Client: The target is an archaeal isopentenyl phosphate kinase.

Target sequence: MEVLSTESLTIIVMRDTVVVKWGGGLITNKSVPCSPDSEIISKLADELMSYVMEGNDVILVHGAGSFGHLKAKQHRIHLGYSGEIKQMLVVDEIRKDMMALNALVMASITSVGAKTFHPHRWAKNTGSDFLGALPHSSPVTVVHGDVVPTDDVKRFGILSGDHLVERYALEKKNVKRVVFAMRGADGILARPPDVATEVDLIEEFDVNMSFQSVHHEEIDVTGGIGLKVSCGIRIAQSGTDVHFINGDISHRLGLAMRGLPVRGTIIHGGNN

Starting binder: MTEEQIRAMIRQLHEEAKAAKSLKSKAKALDKATAFGIATGLQDELDEIAKEMDPDLKRMWDVIREQFKKMFE

Predicted complex (target, then binder):
């Protein structure tokens, strides 16, 4: 960031910021515990770093995928403390697994200045109203889905990357757009993926549209496509465009980050 | 992942770096090993790797290790 000022007027030149979600199902093999998709991570990282090198900031949020969801579901971590002391050991294991996935993500973006912040160290509670000041480092801030402490008898819960995306998009100044990179679909579909065809892609809609598509990720304990759409609608209601793209397809992330035409879904920012 | 699994992964990434034919591939594998060791608090595995390096490579890698520490601070 470069600060420009004059004697009677201070002009602050702010870098454009894009908030990006790398879905856990995109960057991992969801069926195999702790199985990263290194090829996809490398491709996404190259596209992200290219955008950053143009003089832009990025808030990168990544999901857990097979580094978190399998153990979390198996031990009901998403439901909080059940009284079983073993759950506390599993929470620690999930946090370590997430830090391992995060290490691979950080290694993929070494050509740009990046800093990671593990949510279990600074966030409390779950949902869109979680507590904690959002950490930031220019040009790239990295956070991820995590098991965080809670203020109630549950003692812990899963803070979704989608809620992190939402909060950064609503609170960080100069956010130009948000991009959700996903696997398994080119964007938001009007029908479930197993029966959808190419005409079911919803290419665009505004914040007043009703969305009724139902999608289930069998091992995703943080919520499926419905949570992403709900977060996207709230972000768009604040005036920021939200894109959903297939991250398996080369160049789509880079195009979406720049606001250029790309196959996917856009929820147009509206604020009236 | 257990501590033993993480240590094994660090060692495997180091073997991949030694076997890689291009400098770019060697650097990528070593970056992953470095990130794992620092992120998981297993710098002693990285210290063992450093013992196998010639002095010039070790000096360069010491700089890279410090850069990774800042990324995870």
């Amino acid at each position: 960031m470069e600060v420009l000022s004059t004697e009677s007027l201070t002009i602050i030149v702010m870098r454009d910021t894009v908030v990006v979600k790398w879905g856990g199902g995109l960057i991992t093999n969801k069926s195999v515990p702790c199985s990263p998709d290194s090829e996809i991570i490398s491709k996404l990282a190259d596209e992200l770093m290219s955008y950053v090198m143009e003089g832009n900031d990025v808030i990168l949020v990544h999901g857990a995928g097979s580094f978190g969801h399998l153990k979390a579901k198996q031990h009901r971590i998403h439901l909080g403390y059940s009284g079983e002391i073993k759950q506390m050991l599993v929470v620690d294991e999930i946090r370590k697994d997430m830090m391992a996935l995060n290490a691979l993500v950080m290694a993929s973006i070494t050509s740009v200045g990046a800093k990671t912040f593990h949510p279990h160290r600074w966030a409390k509670n779950t949902g869109s109203d979680f507590l904690g000041a959002l950490p930031h480092s220019s040009p790239v801030t990295v956070v991820h889905g995590d098991v965080v402490p809670t203020d109630d008898v549950k003692r812990f819960g899963i803070l979704s990357g989608d809620h992190l995306v939402e909060r950064y998009a609503l609170e960080k100044k100069n956010v130009k757009r948000v991009v959700f990179a996903m696997r398994g679909a080119d964007g938001i579909l009007a029908r479930p993926p197993d029966v959808a065809t190419e005409v079911d892609l919803i290419e665009e809609f505004d914040v007043n549209m009703s969305f009724q598509s139902v999608h289930h990720e069998e091992i995703d304990v943080t919520g499926g496509i419905g949570l992403k759409v709900s977060c996207g609608i709230r972000i768009a209601q604040s005036g920021t465009d939200v894109h959903f793209i297939n991250g398996d397809i080369s160049h789509r992330l880079g195009l979406a980050m720049r606001g250029l035409p790309v196959r996917g879904t856009i929820i147009h920012g509206g604020n009236n | 992942m257990t501590e033993e699994q993480i240590r094994a992964m660090i060692r495997q990434l180091h073997e991949e770096a030694k076997a890689a034919k291009s400098l770019k591939s060697k650097a990528k594998a070593l970056d992953k090993a470095t990130a794992f060791g620092i992120a998981t608090g297993l710098q002693d595995e990285l210290d063992e790797i450093a013992k196998e390096m010639d002095p010039d490579l070790k000096r360069m890698w010491d700089v890279i290790r410090e850069q990774f520490k800042k990324m995870f601070e």

Consultant: Every structure and binding change here comes from a computer prediction of each variant's interface, with nothing measured.

Client: Should the binder mutant D31F/A35R go into the affinity-maturation round?

Consultant: No; it is predicted to undermine binding severely. In the starting binder, both positions lie on helix 2, where Asp31 grazes the target's Ala107 and Thr110, and Ala35 rests against target Ala103. The mutant has no reliable placement, so its contacts are unknown. Arginine may be too large for the space alanine occupies, but either swap could be responsible. The start remains our working design.

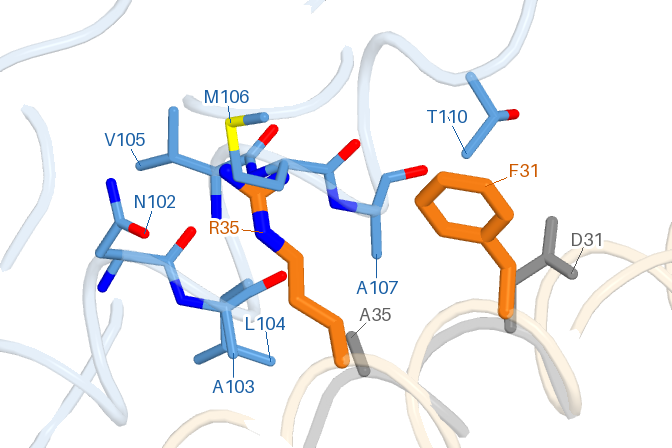
D31F/A35R overlaid on the earlier pose near target Ala103, Ala107 and Thr110, with old side chains gray, new ones orange and target residues blue. Dashes in these pictures mark polar contacts in a single prediction; the text follows the consensus of the predictions, so the two can differ.

Client: Can A35V/F72Y out-bind the working design?

Consultant: No, it falls far short in the prediction. Binder Phe72, in the loop after helix 4, lies against the target's Ala103, Met106 and Thr116, sharing Ala103 with binder Ala35. Valine adds branching and tyrosine adds a hydroxyl, so either might crowd this largely nonpolar patch. That is only an inference, since the mutant's position on the target is uncertain.

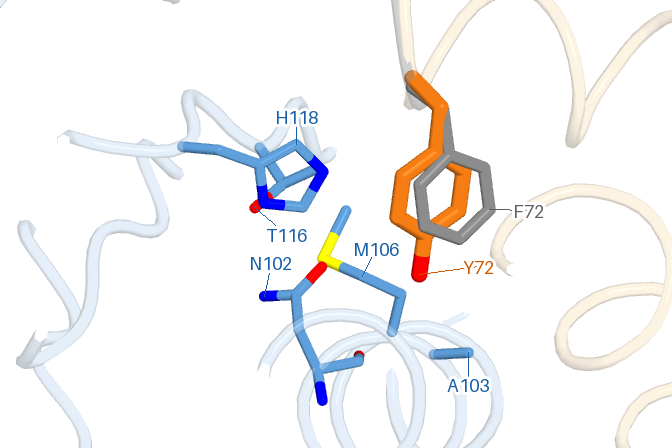
F72Y overlaid on the earlier pose, beside target Ala103, Met106 and Thr116.

Client: What is your best estimate: does F36Q strengthen, weaken or preserve binding?

Consultant: It weakens it greatly, by this estimate. Phe36, on binder helix 2, covers the target's Ala100 and Leu104. No dependable pose emerges with glutamine. Its polar amide would find no hydrogen-bond partner in those side chains, which suggests that the spot needs a hydrophobic residue.

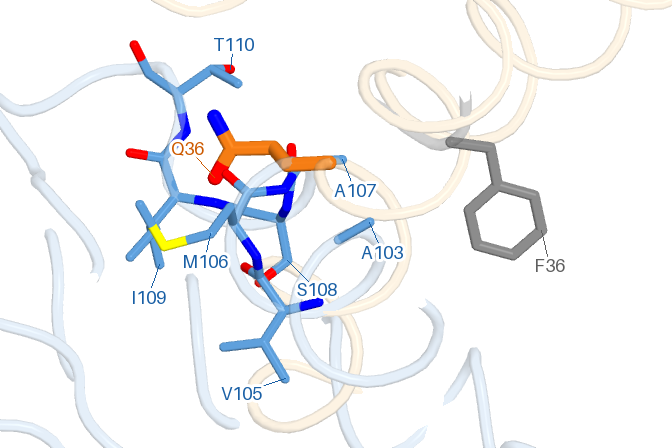
F36Q overlaid on the earlier pose, with target Ala103, Met106 and Ala107.

Client: Choose one label for M71W: beneficial, detrimental or neutral.

Consultant: Detrimental, as modelled. Met71, on binder helix 4, leans on target Met106, and its backbone hydrogen-bonds to the backbone of target Thr116. The mutant cannot be placed with confidence. A broad, rigid tryptophan ring may not fit where flexible methionine does, and could push those backbones apart.

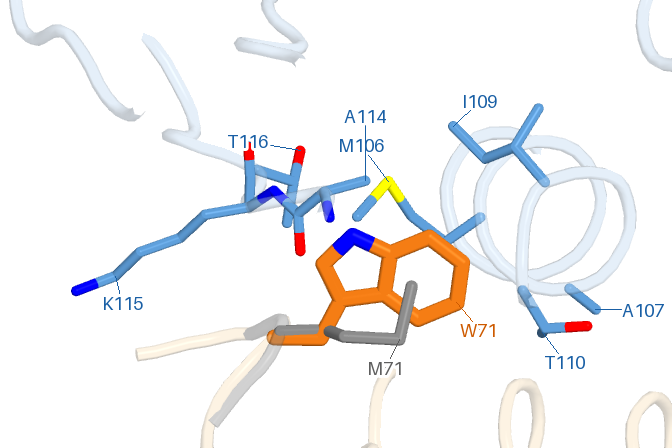
M71W overlaid on the earlier pose, among target Met106, Ala114 and Thr116.

Client: Does F68A belong in the maturation round?

Consultant: No; it is expected to undermine binding. Phe68, also on binder helix 4, reaches the target's Ala107 and Thr110. Alanine is probably too short to cover that surface, although the mutant's pose is too uncertain to show this.

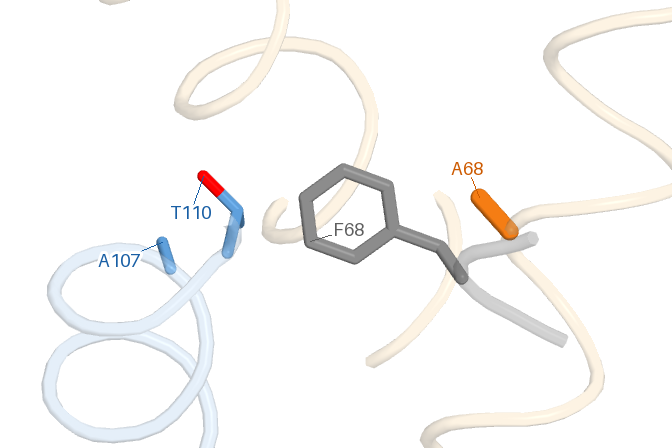
F68A beside target Ala107 and Thr110.

Client: Can F36L out-bind the working design?

Consultant: Yes, it can, by a wide predicted margin. Binder Leu36 keeps the contact with target Ala100, though not the one with Leu104, and binder Met1 gains a contact with target Phe67. Given the glutamine result, I infer that this position favors a hydrophobic side chain, and that one smaller than phenylalanine lets the binder settle more comfortably. F36L joins the working design.

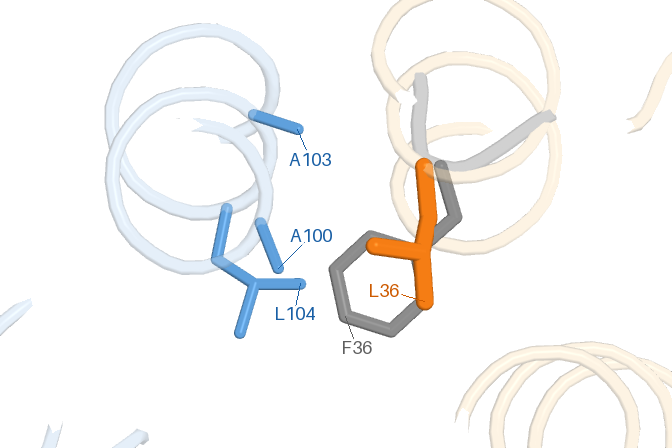
F36L with target Ala100, Ala103 and Leu104.

Client: Would you expect F72D to strengthen, weaken or preserve binding?

Consultant: Weaken it sharply, according to the prediction, which finds no convincing arrangement for the complex. The swap removes the binder's ring from target Ala103, Met106 and Thr116. Aspartate would fill less of that space, and burying its charge there is likely to be costly.

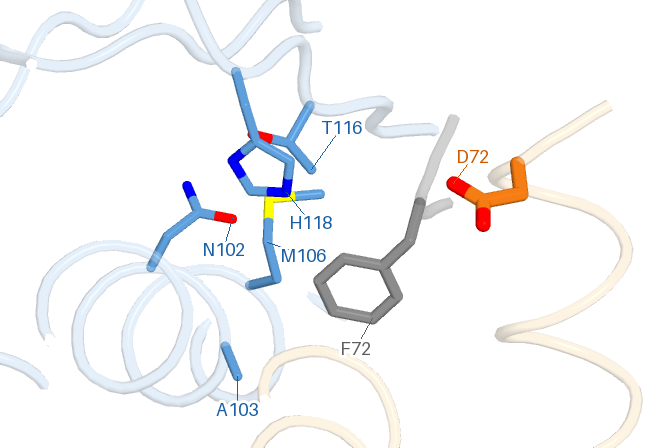
F72D overlaid on the earlier pose, near target Ala103, Met106 and Thr116.

Client: Is K70L beneficial, detrimental or neutral?

Consultant: Strongly detrimental, as computed. Lys70, on binder helix 4, only brushes target Lys115, and the leucine mutant has no trustworthy pose. The contacts do not explain so large a loss.

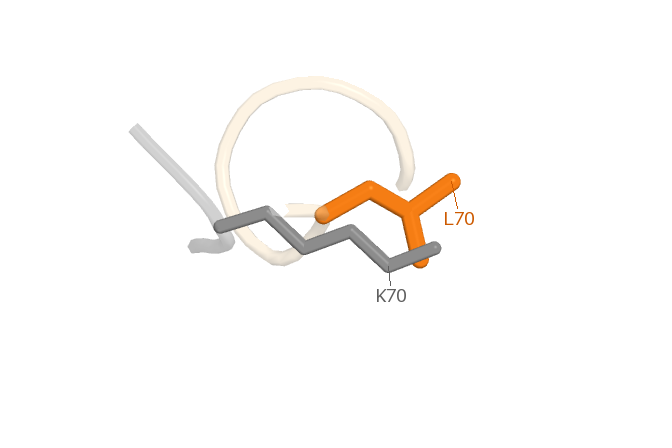
K70L overlaid on the earlier pose, with no target residue close enough to draw.

Client: Should E3D go into the maturation round?

Consultant: Yes; it is predicted to boost binding. Glu3, on binder helix 1, hardly meets target Lys96, whereas Asp3 forms a salt bridge with it. The charge is unchanged, so the shorter side chain probably positions its carboxylate better. Binder Leu36 also picks up a contact with target Leu104. The working design now carries F36L/E3D.

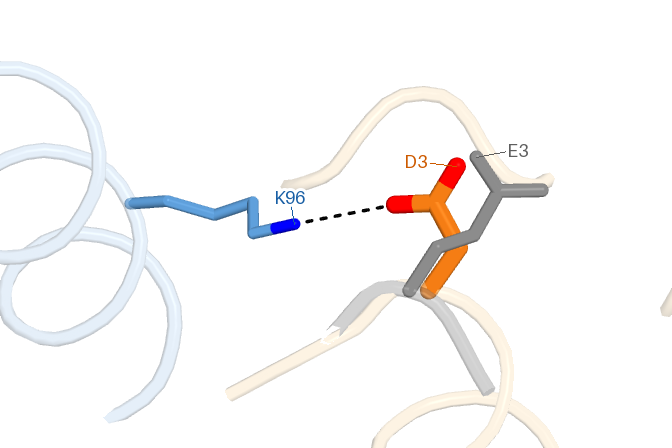
E3D beside target Lys96.

Client: Can A27K/F68I bind more tightly than that design?

Consultant: Yes, the prediction says it can. Ala27, on binder helix 2, has no lasting contact with the target, while Lys27 hydrogen-bonds to target Thr110. Binder Ile68 sits against that same threonine, as Phe68 does before the swap. The binder's unchanged Asp31 also engages, nestling against target Ala107 and Thr110 and hydrogen-bonding to the latter. Threonine offers both a hydroxyl and a methyl group, so this mix of polar and nonpolar partners plausibly suits it. Neither swap can be credited alone, and both enter the working design.

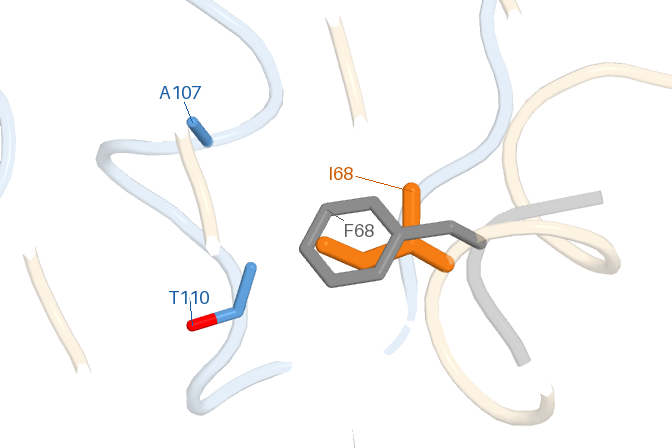
F68I with target Ala107 and Thr110.

Client: By your estimate, does A39D/E73F strengthen, weaken or preserve binding?

Consultant: It weakens it greatly, as modelled. Ala39, on binder helix 2, skims the target's Met99 and Ala103; Asp39 presses against Met99 and hydrogen-bonds to target His118. At the binder's tail, Glu73 has only a glancing contact with target Lys115, while Phe73 makes a backbone hydrogen bond to it. However, binder Met71 loses target Ala114, and binder Phe72 loses target Ala103. The new bonds may come at the expense of more valuable nonpolar packing, though I cannot say which swap is responsible.

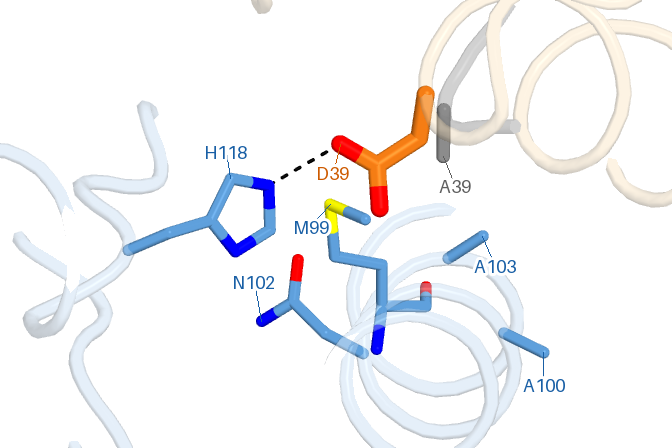
A39D among target Met99, Ala103 and His118.

Client: Which label fits E73W: beneficial, detrimental or neutral?

Consultant: Neutral; predicted binding is about the same. Binder Trp73 lies against target Lys115, which glutamate scarcely reaches. An aromatic ring can rest along lysine's carbon chain, but at a presumably mobile chain end that may add little. The working design keeps Glu73.

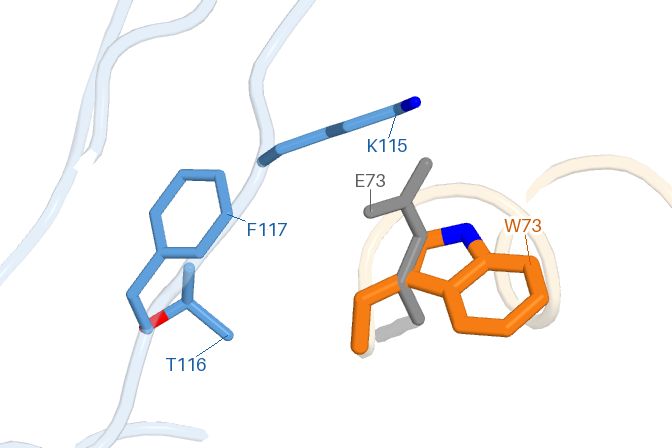
E73W beside target Lys115, Thr116 and Phe117.

Client: Is K32Q one for the maturation round?

Consultant: Optional; computed binding is essentially unaffected. On binder helix 2, Gln32 meets the target's Leu104 and Ala107 just as Lys32 does, although binder Leu36 loses its contact with target Ala103. The side chain's carbon stretch seems to matter more here than its charge. Lys32 stays.

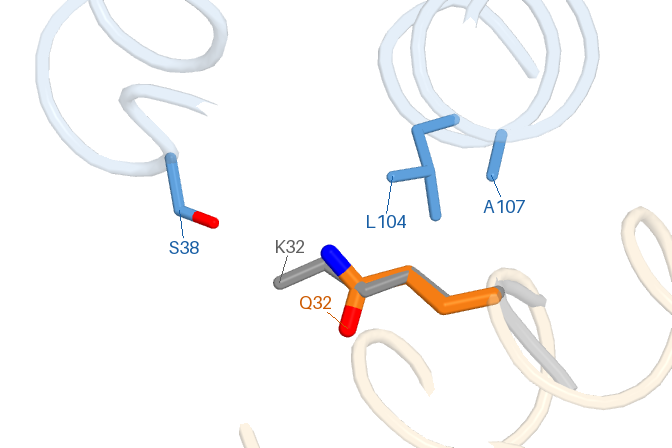
K32Q with target Ser38, Leu104 and Ala107.

Client: Can A35Y/E73R out-bind the working design?

Consultant: No, it is predicted to fall far short. Binder Ala35 sits against target Ala103 and binder Glu73 just grazes target Lys115, but the mutant yields no credible pose to compare. Since position 73 tolerates tryptophan, I suspect that tyrosine crowds Ala103. Arginine could also repel Lys115, however, and the effects cannot be separated.

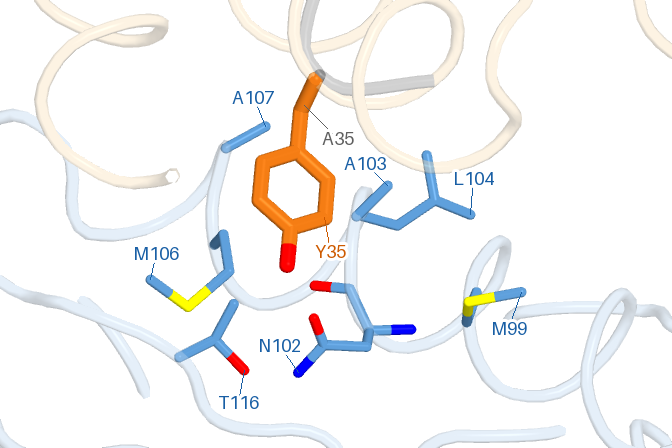
A35Y overlaid on the earlier pose, near target Ala103, Met106 and Ala107.

Client: Which design ranks highest overall?

Consultant: The one carrying E3D/A27K/F36L/F68I. It has a confidently modelled interface and is predicted to bind far better than the start.

Its sequence: MTDEQIRAMIRQLHEEAKAAKSLKSKKKALDKATALGIATGLQDELDEIAKEMDPDLKRMWDVIREQIKKMFE

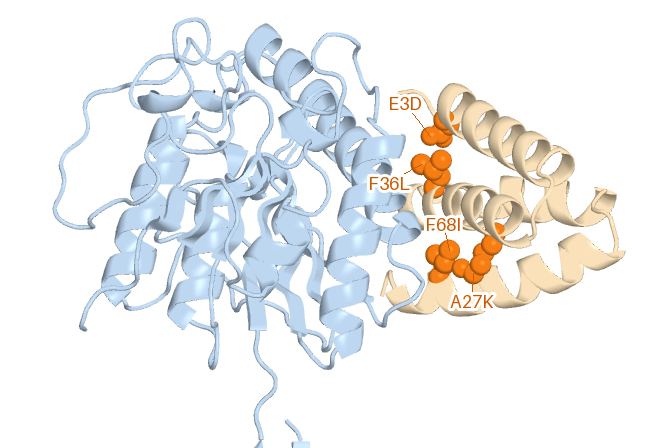
The whole final complex, with the target pale blue, the binder pale orange and side chains that differ from the start as orange spheres.

Client: What does this target want from a binder?

Consultant: The predictions favor closely fitted nonpolar side chains against the target helix bearing Ala100, Ala103, Leu104, Met106 and Ala107. On the binder, that means leucine at 36, flexible methionine at 71 with its backbone bond to target Thr116, phenylalanine at 72, and lysine or glutamine at 32. Position 35 probably needs to stay small, though each larger residue there comes paired with another swap.

Around that core, they favor binder Asp3 opposite target Lys96, and binder Lys27, Asp31 and a sizeable hydrophobic residue such as Ile68 around target Thr110. They disfavor glutamine at binder position 36, aspartate at 72, tryptophan at 71, alanine at 68 and, for unclear reasons, leucine at 70. Extra packing at 73 brings no predicted gain, and new hydrogen bonds appear to be a poor trade when they disturb the packing of binder Met71 and Phe72.